Designing a minibinder against a Sulfurovum chemoreceptor domain

The target was a chemoreceptor zinc-binding domain-containing protein from an unclassified Sulfurovum, possibly just one domain of it. Its binding site was largely helical and rich in charged side chains.

Target sequence: MTREELLKSLSDAKDLHFANNRRIHSIVRNRAFIHRPPVADVSQCQFDKWLRSDSIIEKVVGSIFYGDLLTLHNKWHNVYLNIYYSFFENQKLTELLEKIDQSEKEKEIEKLTEKMSKIKFKLTPLDEEKIKTLLSDLEKISNQIKSTIESCERKINATSSSLFDKPK

Starting binder, 86 residues: GSSYLKKGQISPVKLKVQFKHIRKNPDATEDDYINAFDLLKEQIKLAGDDKEYLKGVKDVIKESIKNLEAAGKPELVELLKKVLAQ

Co-folded model of the target and the binder:
Amino acid sequence: MTREELLKSLSDAKDLHFANNRRIHSIVRNRAFIHRPPVADVSQCQFDKWLRSDSIIEKVVGSIFYGDLLTLHNKWHNVYLNIYYSFFENQKLTELLEKIDQSEKEKEIEKLTEKMSKIKFKLTPLDEEKIKTLLSDLEKISNQIKSTIESCERKINATSSSLFDKPK
Amino acid sequence: GSSYLKKGQISPVKLKVQFKHIRKNPDATEDDYINAFDLLKEQIKLAGDDKEYLKGVKDVIKESIKNLEAAGKPELVELLKKVLAQ
Repeated sequence: MTREELLKSLSDAKDLHFANNRRIHSIVRNRAFIHRPPVADVSQCQFDKWLRSDSIIEKVVGSIFYGDLLTLHNKWHNVYLNIYYSFFENQKLTELLEKIDQSEKEKEIEKLTEKMSKIKFKLTPLDEEKIKTLLSDLEKISNQIKSTIESCERKINATSSSLFDKPK
Repeated sequence: GSSYLKKGQISPVKLKVQFKHIRKNPDATEDDYINAFDLLKEQIKLAGDDKEYLKGVKDVIKESIKNLEAAGKPELVELLKKVLAQ
């Protein structure tokens, strides 16, 4: 793995957390699935799989920063799981997403996407308090992940080139 | 390929439909467009060395830029041009 490949992977993870938070906020604001919700289960998350692979990240950033990334990312998914199962989980949504994923016909995909966007959910005043707290927690954890990734990037940039493959 | 890569490339026709859906929604906000741009940006990263797929994604981006120009949305045009250029 080159230094540049490792830095790109972390920058992509940083961008993903901002994108995921923004998408969750949009679904909640609209009370509707105008966007596909992010993957909730950490075991299906490609970033978690990458962190646990044979990458050199732990060797370069050390066990403390590596452990912080794993812990914070798991916390993020635990908070998002609560949002997902409380407000987003929907059998009709799941069925529509599967049909969209299996289709290559533009007109069919348009009809399915419109049906998905019409799936709405209502929030009681208690639900609004709950989801507001969960969104706040999600943003706090995302900021901690961002800060930890930025510290990792600084450490990767300061590490000897002998630990990395040569650029291609 | 990207170290985040799963084999979850989204076909260009689905990317086109998602953007069209946002554009046709009169209540769509700037954030809804940015969410669609994030999806396109992610797919460029997932393309890796797949030149045919990358061309398909970039063609959707170029068509979307033309649609945003026609809609008089210059700030969104500039953001999407940055996605194309990465």

The binder's first helix lay against the target's acidic Glu104, Glu106 and Glu110, with Ile109 nearby. Its second helix ran along the target's Asp12 and Asp15 toward Arg22, Arg23, Ser26, Arg29 and the loop residue His35. Every structure and outcome here was computed by structure prediction, and no binding was measured. Each step substituted binder residues in the baseline, the best design up to that point.

Step 1 combined Tyr4→Glu, Lys6→Arg, Gln18→Arg and Asp32→Glu, and was predicted to bind far worse. The binder's Asp32 had hydrogen-bonded to the target's Ser26 and His35 and formed a salt bridge with Arg29, while Tyr4 had rested on the target's Ser9 and Phe47. Glutamate kept aspartate's charge but lengthened its reach, which may have disturbed that network. The variant could not be placed reliably, so its contacts were unknown.

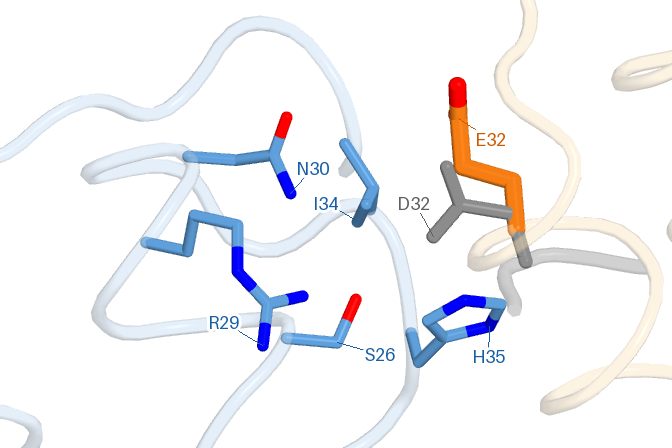
Asp32→Glu near the target's Ser26, Arg29 and His35, with the old side chain gray, the new one orange and target residues blue. In every panel, a dashed line is a polar contact in that particular model; the description keeps to bonds found in a majority of the models.

Step 2 introduced Ser2→Thr, Asp31→His, Asp32→Ala and Ile34→Arg. The predicted effect was strongly negative, and no dependable pose emerged. Alanine could make none of Asp32's polar side-chain contacts, and the binder's Ile34, which had leaned on the target's Arg22, now shared that residue's positive charge. Either change could have contributed.

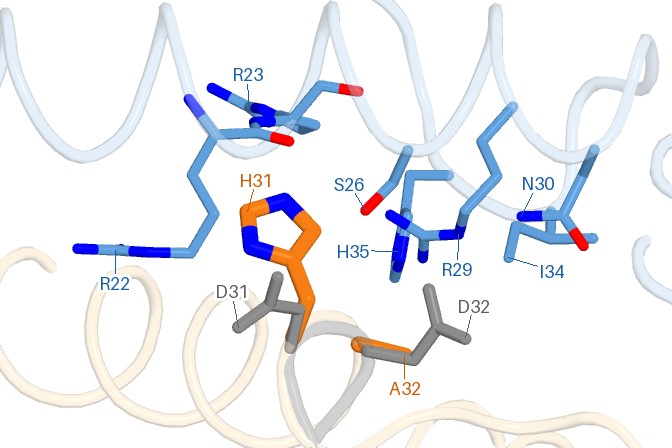
Asp32→Ala and Asp31→His near the target's Arg22, Ser26 and Arg29, with the variant laid onto the earlier pose.

In step 3, Tyr4→Arg with Asp38→Trp ranked worse. The binder's Asp38 had touched the target's Ala19 and paired with Arg22, a salt bridge that bulky, neutral tryptophan could not form. Tyr4's ring was gone too, and the uncertain pose left the cause unresolved.

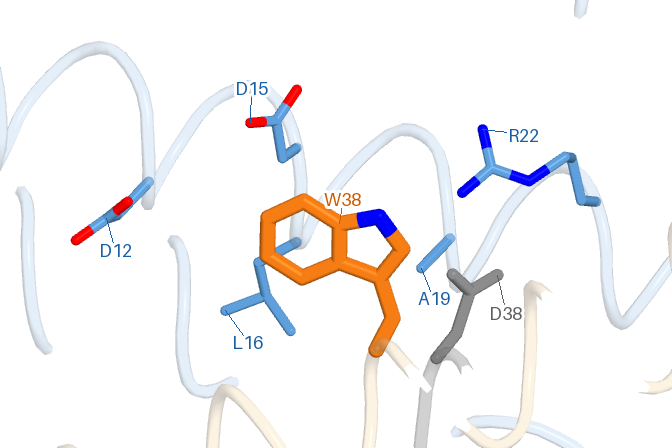
Asp38→Trp near the target's Ala19 and Arg22.

Step 4, with Leu5→Ile, Lys14→Arg, Lys41→His and Lys45→Arg, was inferior by the score and had no clear placement. The binder's Lys14 had hydrogen-bonded to the backbone of the target's Asp101 and Ser103 while pairing with Glu104, an arrangement that arginine's broader tip might fit poorly. Histidine, usually neutral, was also a doubtful replacement for Lys41 opposite the target's Asp15.

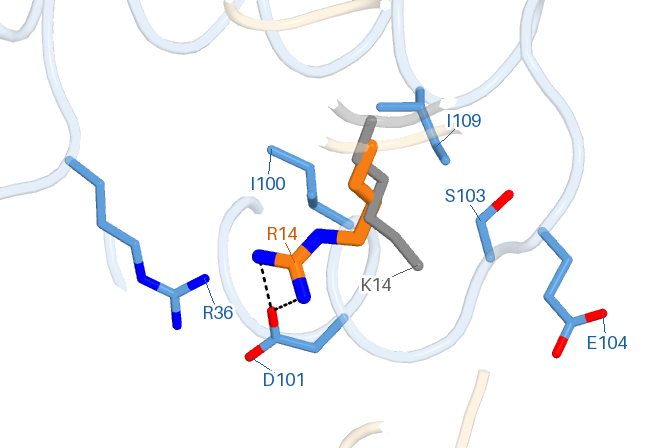
Lys14→Arg near the target's Ile100, Asp101, Ser103 and Glu104.

Step 5 paired Asn35→Ser with Lys45→Glu and was predicted to bind far better, becoming the baseline. Serine kept contact with the target's Arg22 but gave up asparagine's hydrogen bonds to Ser26 and His35. Glu45 exchanged salt bridges with the target's Asp12 and Asp15 for a like charge near Asp12. The binder shifted, bringing its Leu39 onto the target's His35 while losing polar contacts from its Lys14, His21 and Asp32. These contacts did not explain the gain, though the smaller serine may have let the helix settle differently.

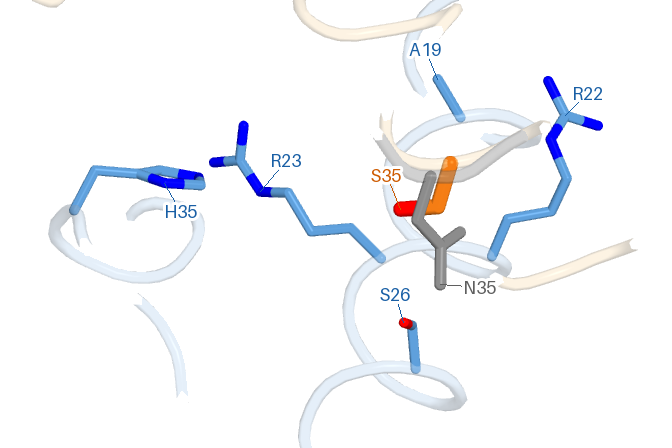
Asn35→Ser near the target's Arg22, Arg23, Ser26 and His35.

Step 6 made Val17→Glu and Lys20→Asn, which together were predicted to be very harmful. The binder's Val17 had sat against the target's Ile109 and Glu110, and Lys20 had formed salt bridges with Glu106 and Glu110. Adding a negative charge and removing a positive one beside this acidic patch plausibly accounted for the lack of a trustworthy pose.

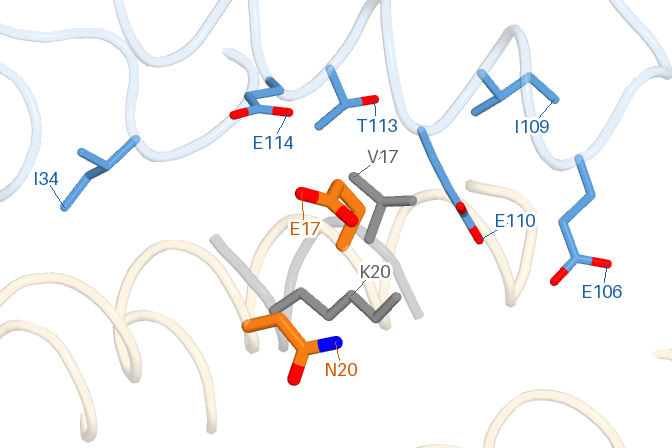
Val17→Glu and Lys20→Asn near the target's Glu106, Ile109 and Glu110.

Step 7, Gln18→Asn with Ser35→Phe, ranked worse. The binder's Asn18 still touched the target's Ile34, as glutamine had. Phenylalanine spread across the target's Arg22, Arg23 and Ser26, but the binder's Asp38 lost contact with the target's Ala19. The ring may have propped the helix away from the surface.

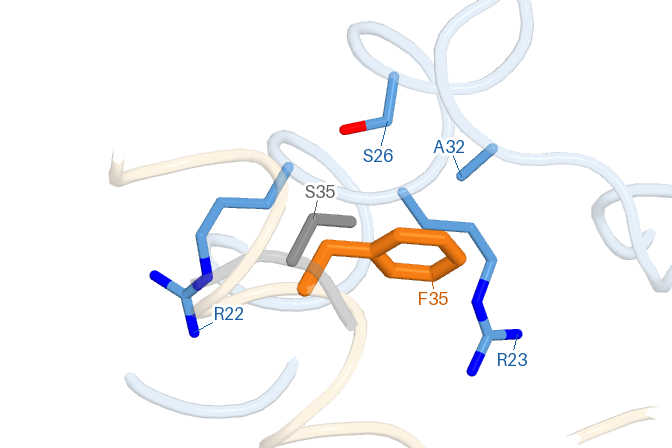
Ser35→Phe near the target's Arg22, Arg23 and Ser26.

For step 8, Asp27→Tyr and Asp32→Glu, the predicted effect was sharply negative, with the pose left undetermined. The binder's Asp27 had only grazed the target's Arg29, whereas Asp32 had paired with it and hydrogen-bonded to Ser26 and Asn30. As in step 1, this suggested that length mattered alongside charge at position 32.

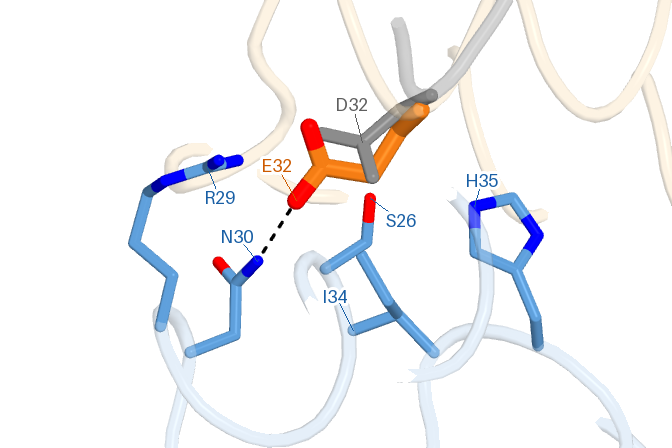
Asp32→Glu near the target's Ser26, Arg29 and Asn30.

Step 9 brought Leu5→Arg, Ser11→Gln, Thr29→Gln and Ser35→Glu, and was predicted to bind worse. Binder positions 5 and 11 remained peripheral, and Gln29 lay against the target's Arg29 without threonine's hydrogen bond. Glu35 left the target's Arg22 for a salt bridge with Arg23. That pairing did not rescue the variant, consistent with a preference for a small residue at binder position 35.

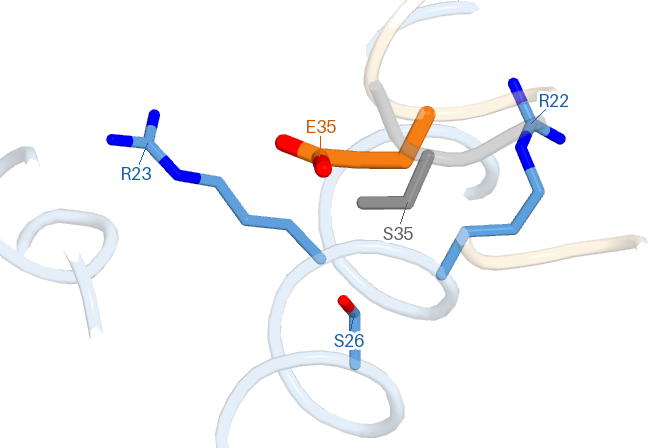
Ser35→Glu near the target's Arg22 and Arg23.

In step 10, Gln18→Phe and Asp31→Tyr proved inferior by the score. The binder's Phe18 extended its contact from the target's Ile34 to Ala32 and His35. Tyr31, replacing a residue with no lasting partner, met the target's Arg22 and His25 and hydrogen-bonded to Glu139. The added contacts offered no explanation for the decline.

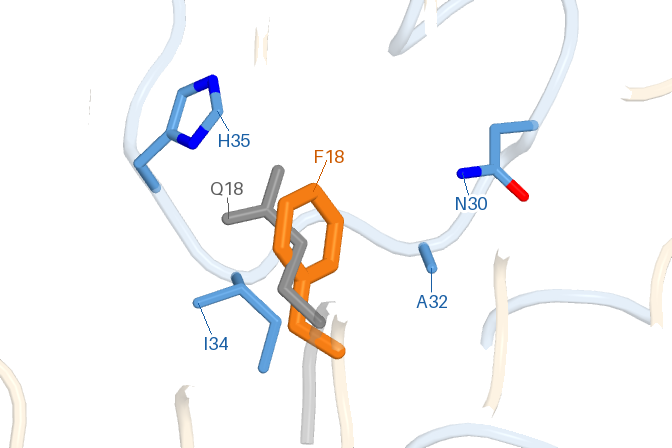
Gln18→Phe near the target's Ala32, Ile34 and His35.

Step 11 made Ser11→Asn and Lys16→Arg and ranked far worse, without a reliable pose. The binder's Ser11 had just brushed the target's Glu104, while Lys16 had lain against Glu106 in a salt bridge. Both substitutions were chemically mild, and the old contacts did not account for so large a drop.

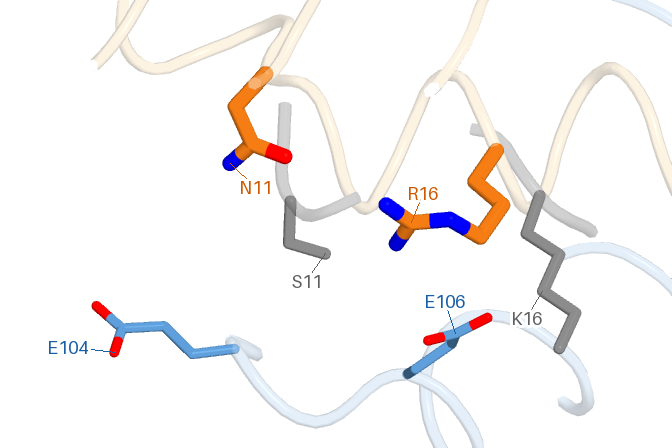
Lys16→Arg and Ser11→Asn near the target's Glu104 and Glu106.

Step 12 combined Ile10→Tyr, Gln18→Trp, His21→Asn and Asp32→His, a set predicted to be severely harmful. The binder's His21 had rested on the target's Ala32 and Thr113, and Asp32 had supplied the negative charge facing Arg29. Losing that ring and that charge, or crowding the target's Ile34 loop with larger aromatics, could have been responsible, but the pose was too uncertain to tell.

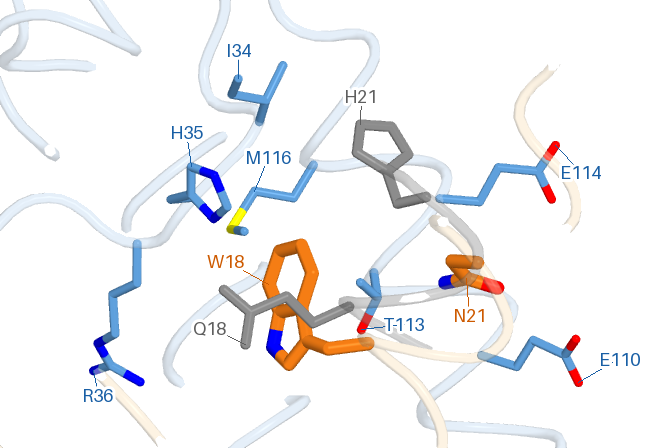
Gln18→Trp and His21→Asn near the target's Ile34, His35 and Thr113.

Step 13 introduced Phe19→Gln, Ile22→Val, Asn25→Gln and Thr29→Ile. It was predicted to bind far better and replaced the baseline. The binder's Gln19 and Gln25 had no steady target partners, Val22 grazed the target's His35, and Ile29 traded threonine's hydrogen bond for packing against the target's Arg29. As the pose shifted, the binder's Lys14 regained its salt bridge with Glu104, and the target's His35 exchanged contact with Leu39 for a hydrogen bond to Gln18 and contact with Ser35. The benefit may have come from this reseating, though no single substitution could be credited.

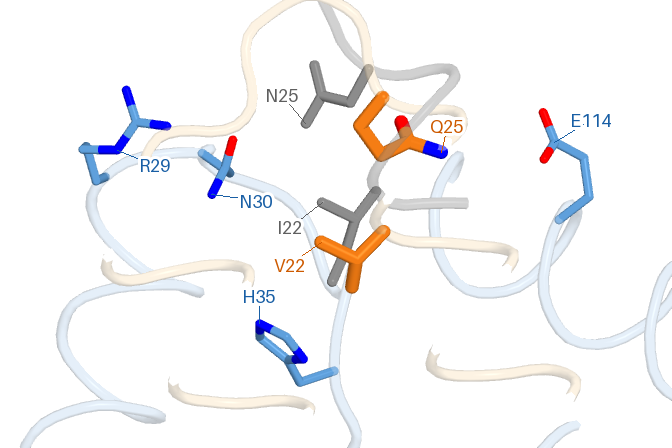
Asn25→Gln and Ile22→Val near the target's Arg29, Asn30 and His35.

Step 14, Val22→Lys with Asp27→Asn, was markedly inferior by the score and could not be positioned with confidence. Lysine put a long, charged side chain where valine had skimmed the target's His35. The binder's Asp27 had made a backbone hydrogen bond with the target's Arg29. Asparagine could in principle keep that bond, but lacked the charge that may have favored the approach.

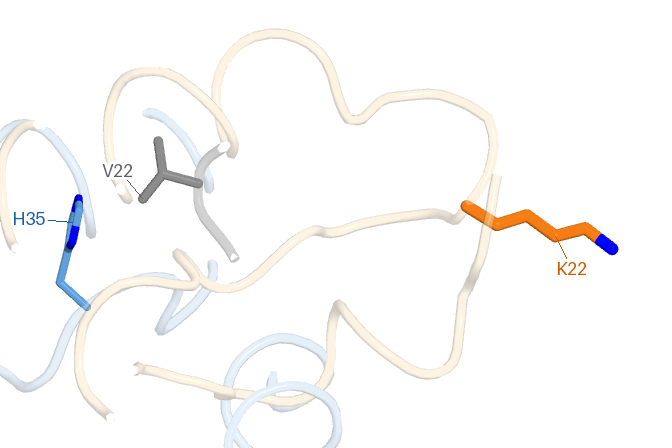
Val22→Lys near the target's His35, with the variant laid onto the earlier pose.

Step 15 made Gly1→His and Ile34→Asp, and the predicted effect was heavily negative. Binder position 1 had no steady contact before or after. The binder's Ile34 had packed against the target's Arg22, but aspartate found no partner despite its complementary charge, and the binder's Asp31 also lost hold of Arg22. This suggested that position 34 needed a nonpolar surface against the arginine's long side chain.

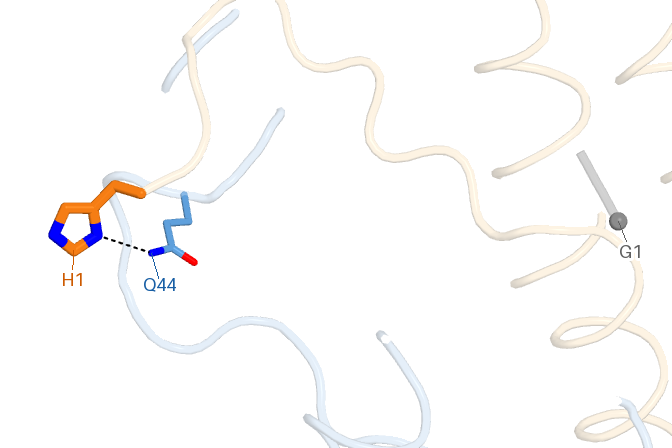
Gly1→His near the target's Gln44, with the old binder laid onto the new pose.

The best design was that of step 13, carrying Phe19→Gln, Ile22→Val, Asn25→Gln, Thr29→Ile, Asn35→Ser and Lys45→Glu. It ranked far better than the start, and its interface was predicted with confidence.

Its sequence: GSSYLKKGQISPVKLKVQQKHVRKQPDAIEDDYISAFDLLKEQIELAGDDKEYLKGVKDVIKESIKNLEAAGKPELVELLKKVLAQ

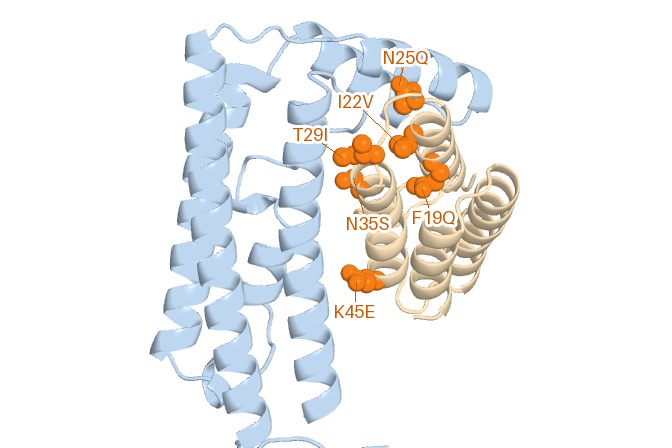
The final complex, with the target pale blue, the binder pale orange and side chains that differ from the start as orange spheres.

Since substitutions always came in groups, the lessons for individual positions remained inferences. On the binder's first helix, the predictions favored lysines at 14, 16 and 20 facing the target's Glu104, Glu106 and Glu110, with nonpolar Val13 and Val17 against Ile109. The binder's Gln18 hydrogen-bonded to the target's Ile34 backbone and His35, and His21 to Ser117.

On the second helix, they favored a short acidic residue at 32 for the target's Ser26, Arg29 and Asn30, a nonpolar one at 34 against Arg22, and a small one at 35 beside His35. The binder's Asp38, Lys41 and Glu42 completed salt bridges with the target's Arg22, Asp15 and Arg23, respectively. The predictions weighed against acid at binder position 17, charge at 34, bulk at 35, and replacing Gln18 or Asp32. They also gave no support to swapping lysine for arginine, or to adding contacts at the expense of how both helices sat on the target.